Designing a nanobody against a PucR family regulator

The target is a PucR family transcriptional regulator from Clostridioides difficile, possibly a single domain of it.

Target sequence: LDSKADFDFRLQLCSDLLPHIIKDNAENKFLNLFDLIRYKTLDLINEDNILNKLIDFNKIKSIDEELLYTGIKFINNDLNITKTSTSMFLHRNTLVYRLEKINEILGFDLKNFENAMIFYLSVKSYFLYKKI

Starting nanobody, numbered sequentially along the chain: QVQLVETGGGLVQPGGSLRLSCAASGFTGTPIFSGWARQVPGKGLEWVSYIIGSSNIYYQDSVKGRFTISRDNAKSTVYLQMNSLKPEDTAVYYCATVVADYERGELQQSWGQGTQVTVSS

In silico complex, binder last:
Amino acid sequence: LDSKADFDFRLQLCSDLLPHIIKDNAENKFLNLFDLIRYKTLDLINEDNILNKLIDFNKIKSIDEELLYTGIKFINNDLNITKTSTSMFLHRNTLVYRLEKINEILGFDLKNFENAMIFYLSVKSYFLYKKI
Amino acid sequence: QVQLVETGGGLVQPGGSLRLSCAASGFTGTPIFSGWARQVPGKGLEWVSYIIGSSNIYYQDSVKGRFTISRDNAKSTVYLQMNSLKPEDTAVYYCATVVADYERGELQQSWGQGTQVTVSS
């Protein structure tokens, strides 16, 4: 069918990334085509000379990884404080404090979608490609 | 739902051979990814070998020439033939598959429970 062939074609474009995506997401039973776009975007950010200079990876590296992880979990929980604190087994005040620390250090208010988007791309790119 | 069952692990002497099998059920057609990963005690999960699509095959450098991955689509089974086994091949081996769900536009990944391979005198 045409939709099957189109789906297979899109998978072929990202086939080299598939082993990494599978291992990085071993706990997730389902992945959609937008997950493939997300991982390809992160791969391209890693390869781009301009983006590698614009993203302050040295500053990200200097930050406590639990704080970075908290920001990623907040984004993965739809920028929702209650959902995030529940999923992380944290008191809401602890979560709010951590989100405020991220803003103090990096200048990203993660309740703002554009800030959250750039934080996500920067920190995930760091974890996938820059962390030793 | 997709289910994977590994068999063929066990204890073998250095230089010996084992053939791992991963029987899949709960889907039709050919997986877009079929592979074997291993968990060495105290270390992370690492890919040993995989097939992407119909013929794109990968082998980890440490197993090239010794291990062979194959797939029997009629039986929905993936094999790992392991020859010239070494103590450093000792690990729990897991199979993984990815199938397309064309109705949902999603990929469904599945992992087996694992099979122990021990290479020891």

All structures and outcomes here are computational predictions, with no assay behind them.

What does Y50L, in the binder's CDR2, do to the starting design? It is predicted to be harmful. Binder Y50 rests against the target's helical P19, and with leucine the complex cannot be placed reliably. Aromatic rings stack well on proline, which may explain the loss.

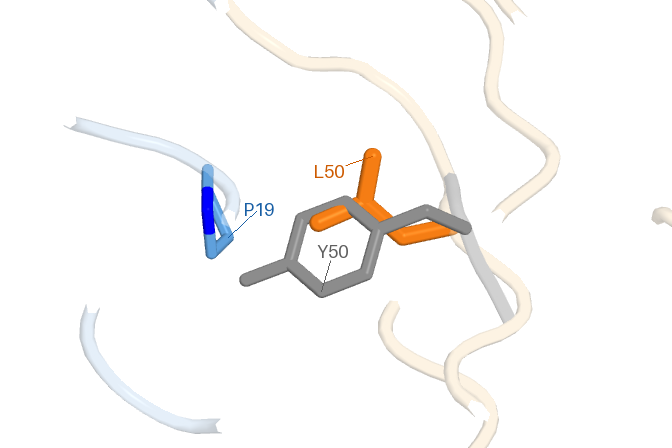
Y50L beside target P19, with the old side chain gray, the new one orange and target residues blue. In every panel, a dashed line is a polar contact in that particular model; only those that persist from model to model count as bonds in the text.

And if Y50L is joined by L107N in CDR3? The pair is predicted to bind far worse than the start, with no dependable pose. Binder L107 sits among the target's F7, L11 and L36 and makes a backbone hydrogen bond with its L31. Since Y50L alone costs less, the extra damage probably comes from putting a polar amide in this oily patch.

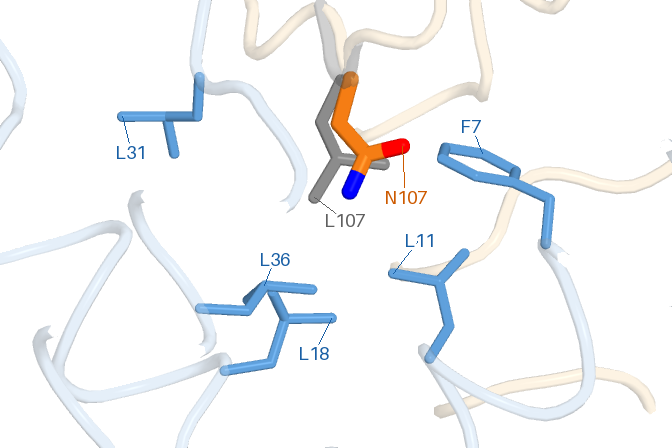
L107N overlaid on the earlier pose, with target F7, L11, L18, L31 and L36.

How do Y50V, V98D and Q108G fare together? They are predicted to be very harmful, and the pose becomes uncertain. Originally, binder Y50 meets target P19, while V98 and Q108 in CDR3 meet target I22 and F30, respectively. A lost ring, a charge against a hydrophobic surface and a floppy glycine could each contribute.

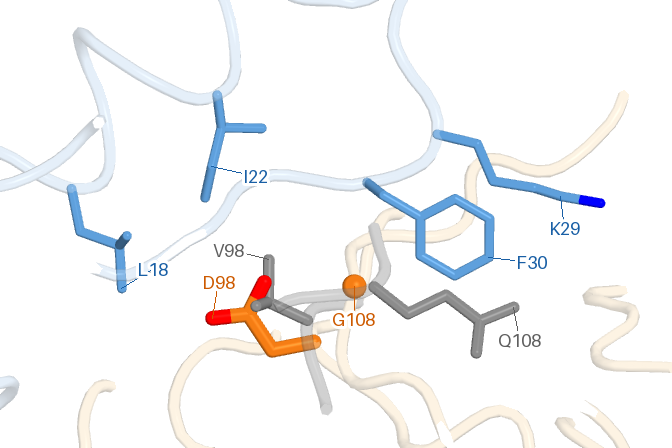
Q108G and V98D overlaid on the earlier pose, with target L18, I22, K29 and F30.

What about Y102N, E106L and Q108E, all in CDR3? This variant is predicted to bind better, and it becomes the running best. Binder N102 gives up the tyrosine's contact with target F7 but still touches K4 and hydrogen-bonds to D8. Binder L106 keeps target N32 and adds F30, a natural partner for leucine. Binder E108 stays against target F30 and gains a salt bridge to K29. The round cannot divide the credit among them.

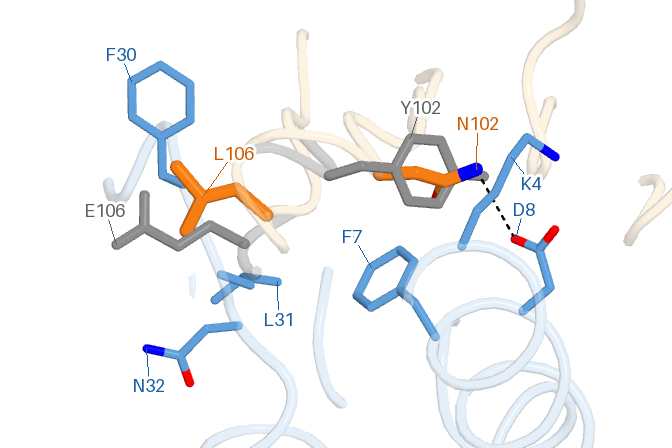
Y102N and E106L with target K4, F7, D8, F30, L31 and N32.

Does A100Q, in CDR3, change the picture? It is predicted to be harmless but no improvement, so it is not kept. The alanine only grazes target F7, whereas glutamine lies against it and hydrogen-bonds to target D8. Extra contacts need not pay, perhaps because pinning down a flexible side chain has its own cost.

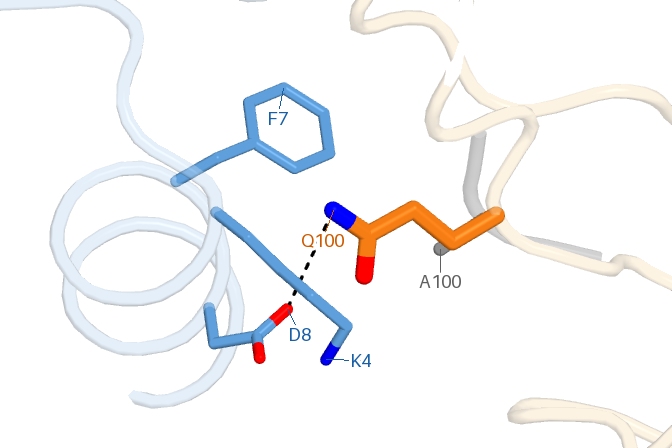
A100Q with target K4, F7 and D8.

What follows from combining Y50G, R104T and L107M? Predicted binding is worse than for the running best, and no trustworthy pose emerges. Glycine removes the binder's ring from target P19, threonine replaces an arginine that merely brushes target F30, and methionine alters the fit against target F7, L11 and L31. Losing Y50 might suffice, so methionine cannot be judged separately.

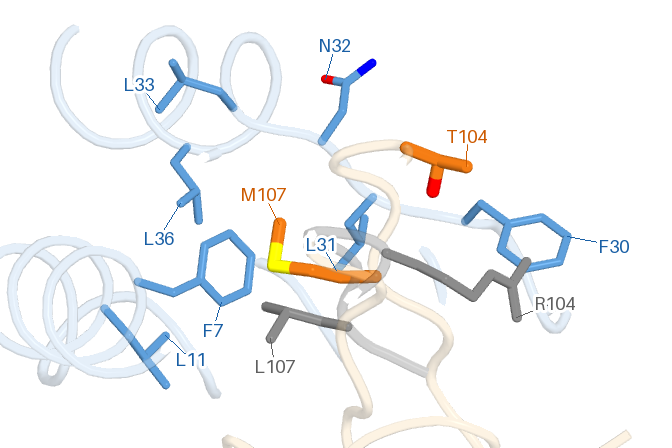
L107M and R104T with target F7, L11, F30, L31, N32, L33 and L36.

Where do I52F, L106E and E108P lead? The trio is predicted to be severely harmful, leaving the binder's placement unresolved. Phenylalanine may crowd the spot where CDR2's I52 meets target S15 and P19. Glutamate removes the binder leucine lying on target F30, and proline forfeits the salt bridge to target K29 while constraining the backbone. Any of these could be responsible.

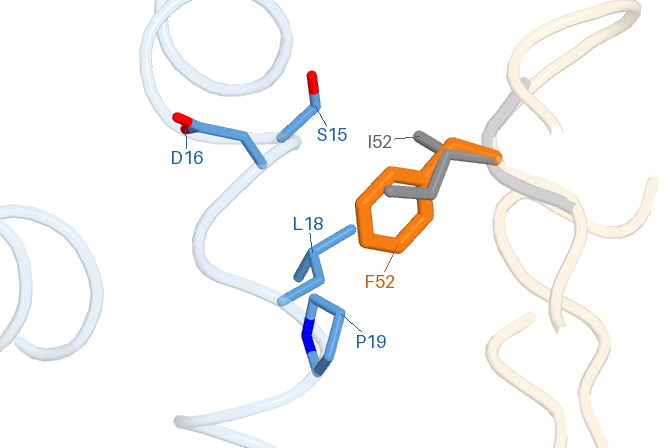
I52F overlaid on the earlier pose, with target S15, D16, L18 and P19.

How does Y50S do alone? It is predicted to bind worse, again without a reliable pose. Serine offers a hydroxyl but no broad face to cover target P19. Together with the leucine result, this suggests that the ring is what matters.

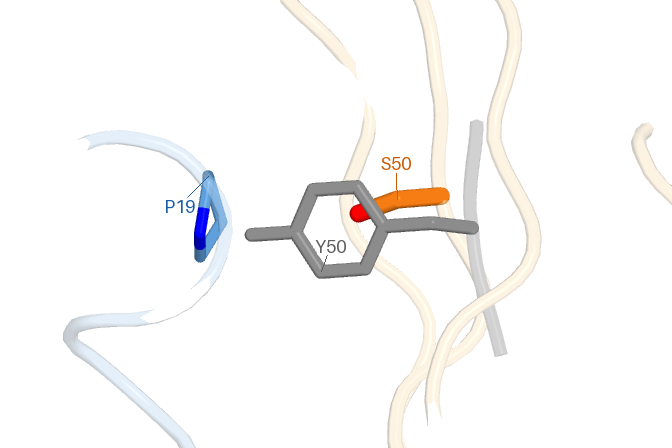
Y50S beside target P19.

What is the effect of L107R? The substitution is predicted to be highly harmful, and the complex is no longer well defined. In the running best, the leucine nestles against target F7, L11 and L31. Burying a charge there is probably costly, in keeping with the asparagine result.

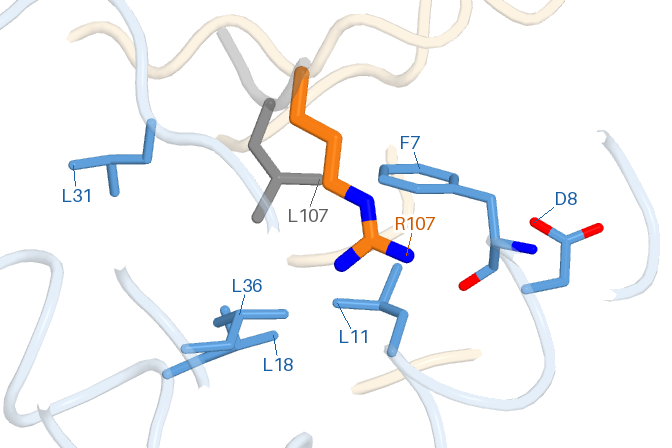
L107R overlaid on the earlier pose, with target F7, D8, L11, L18, L31 and L36.

How does the binder respond to I32V in CDR1, with N102D and S110Y? It is predicted to bind worse. Binder V32 still touches target L11, and Y110 leans on target K29, which serine hardly reached. Binder D102 trades the hydrogen bond to target D8 for a salt bridge with K4, while binder Q109 loses target I22. Those losses, or an acid placed near target D8, may outweigh the gains.

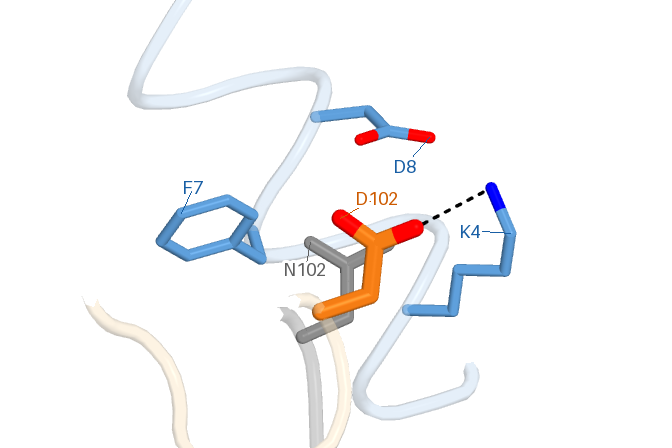
N102D with target K4, F7 and D8.

What happens with F33S, L106H and E108D? Predicted binding is much worse, and the pose is unsettled. Binder F33, in CDR1, spans target L18, P19 and I22, a hydrophobic surface that serine could hardly cover. Histidine is also more polar than leucine beside target F30, and aspartate has less reach toward target K29. Their separate effects are unknown.

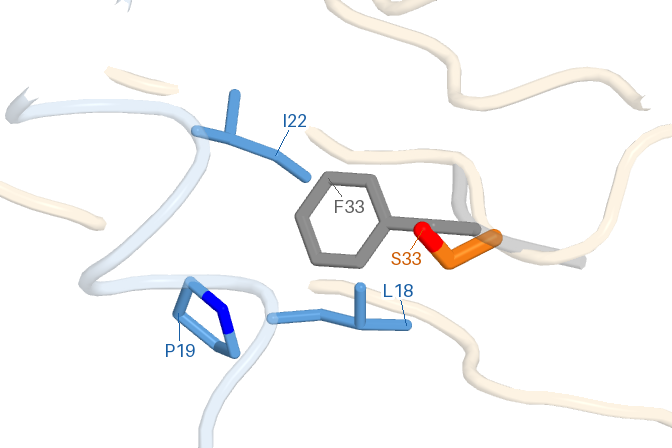
F33S overlaid on the earlier pose, with target L18, P19 and I22.

And N102D paired with L106P? The combination is predicted to be harmful. Binder P106 retains target F30 and N32, and binder R104 picks up target S3, but D102 has no lasting contact where asparagine engaged target K4 and D8. Repulsion from D8 would fit both rounds containing N102D, although neither isolates it.

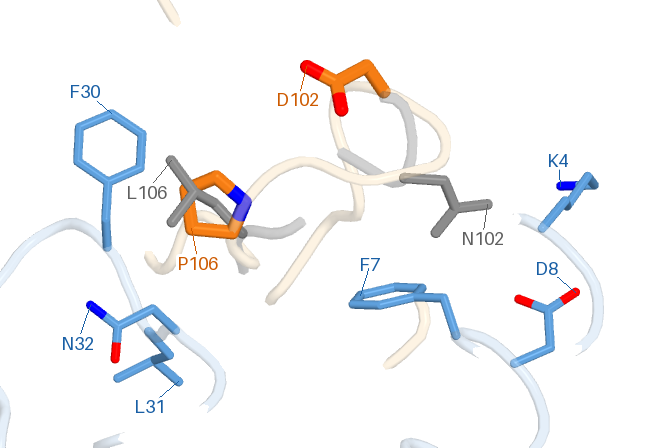
L106P and N102D with target K4, F7, D8, F30, L31 and N32.

What does Q109Y, in CDR3, bring? The variant is predicted to bind worse. Binder Q109 touches target I22 and hydrogen-bonds to the backbone of N25, N28 and K29. Tyrosine preserves all this and adds close contact with target N25, N28, K29 and L31, so the contacts do not explain the result.

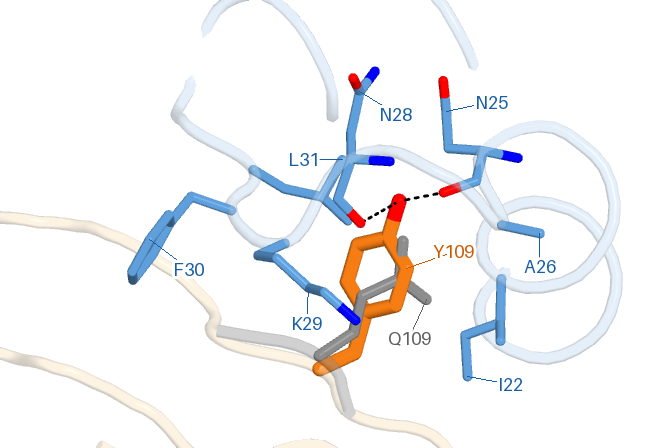
Q109Y with target I22, N25, A26, N28, K29, F30 and L31.

What does Q109I bring? It is predicted to be helpful and joins the running best. Isoleucine sheds the hydrogen bonds to target N25 and N28, keeps the backbone bond with K29, and fits against I22, N25 and L31. The binder's framework W111 now hydrogen-bonds to target N25 and N28 and touches E27. A compact hydrophobic side chain may suit this site better than an amide or a bulky ring, letting W111 settle in.

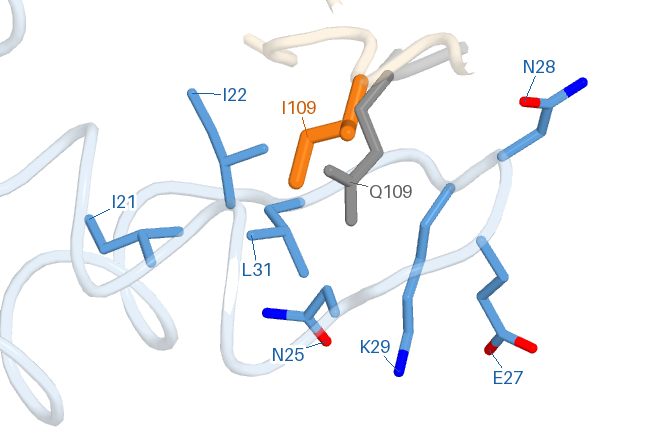
Q109I with target I21, I22, N25, E27, N28, K29 and L31.

How do Y58N, in CDR2, and A100S fare? Together they are predicted to bind better, and both are carried forward. Binder position 58 makes no sustained target contact before or after. Binder S100 touches target F7 and hydrogen-bonds to D8, where alanine only skimmed D8 and L11. Elsewhere, binder I32 gains target Q12, V98 gains target L18, and N102 bonds to the backbone of target F7. Glutamine at 100 reached the same partners without benefit, so serine's small size may matter, or Y58N may act indirectly.

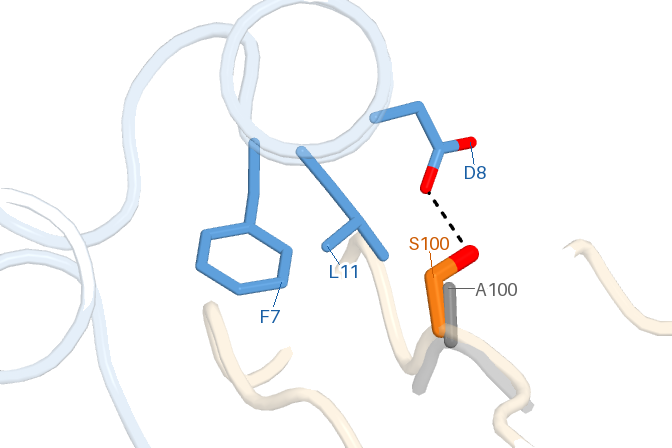
A100S with target F7, D8 and L11.

What comes of V98F? It is predicted to be strongly harmful, with no credible pose. Binder V98 tucks against target L18 and I22. Phenylalanine is hydrophobic too, so the likely trouble is its bulk.

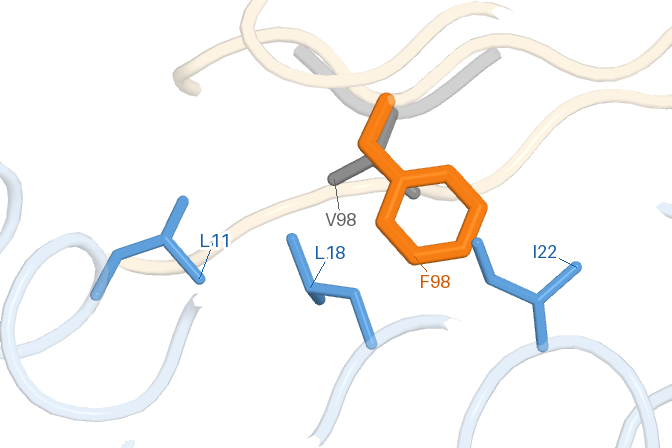
V98F overlaid on the earlier pose, with target L11, L18 and I22.

The best design overall carries Y58N, A100S, Y102N, E106L, Q108E and Q109I. It is predicted to bind far better than the start, with moderate confidence in its interface.

Final sequence: QVQLVETGGGLVQPGGSLRLSCAASGFTGTPIFSGWARQVPGKGLEWVSYIIGSSNINYQDSVKGRFTISRDNAKSTVYLQMNSLKPEDTAVYYCATVVSDNERGLLEISWGQGTQVTVSS

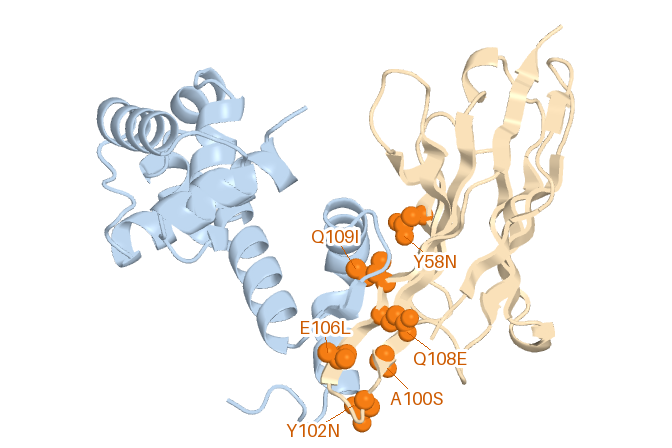
The final complex, with the target pale blue, the binder pale orange and side chains that differ from the start as orange spheres.

The predictions favor hydrophobic side chains of the right size. The target's helical L18, P19 and I22 are covered by binder F33, W47, Y50, I52 and V98, with a ring preferred at 50 and a small nonpolar residue at 98. Binder L107 fills the patch formed by target F7, L11, L31 and L36. Compact I109 lies against target I22 and L31 with W111 alongside, and the binder backbone at 107 and 109 pairs with the target's strand at L31 and K29.

With less certainty, since these substitutions came in groups, the predictions favor small neutral hydrogen-bonding residues at binder 100 and 102 near target D8, and L106 and E108 against target F30, although the salt bridge to K29 is absent from the final model. They argue against removing the Y50 ring, polarity or charge at 107, large aromatics at 98 or 109, and probably an acid at 102.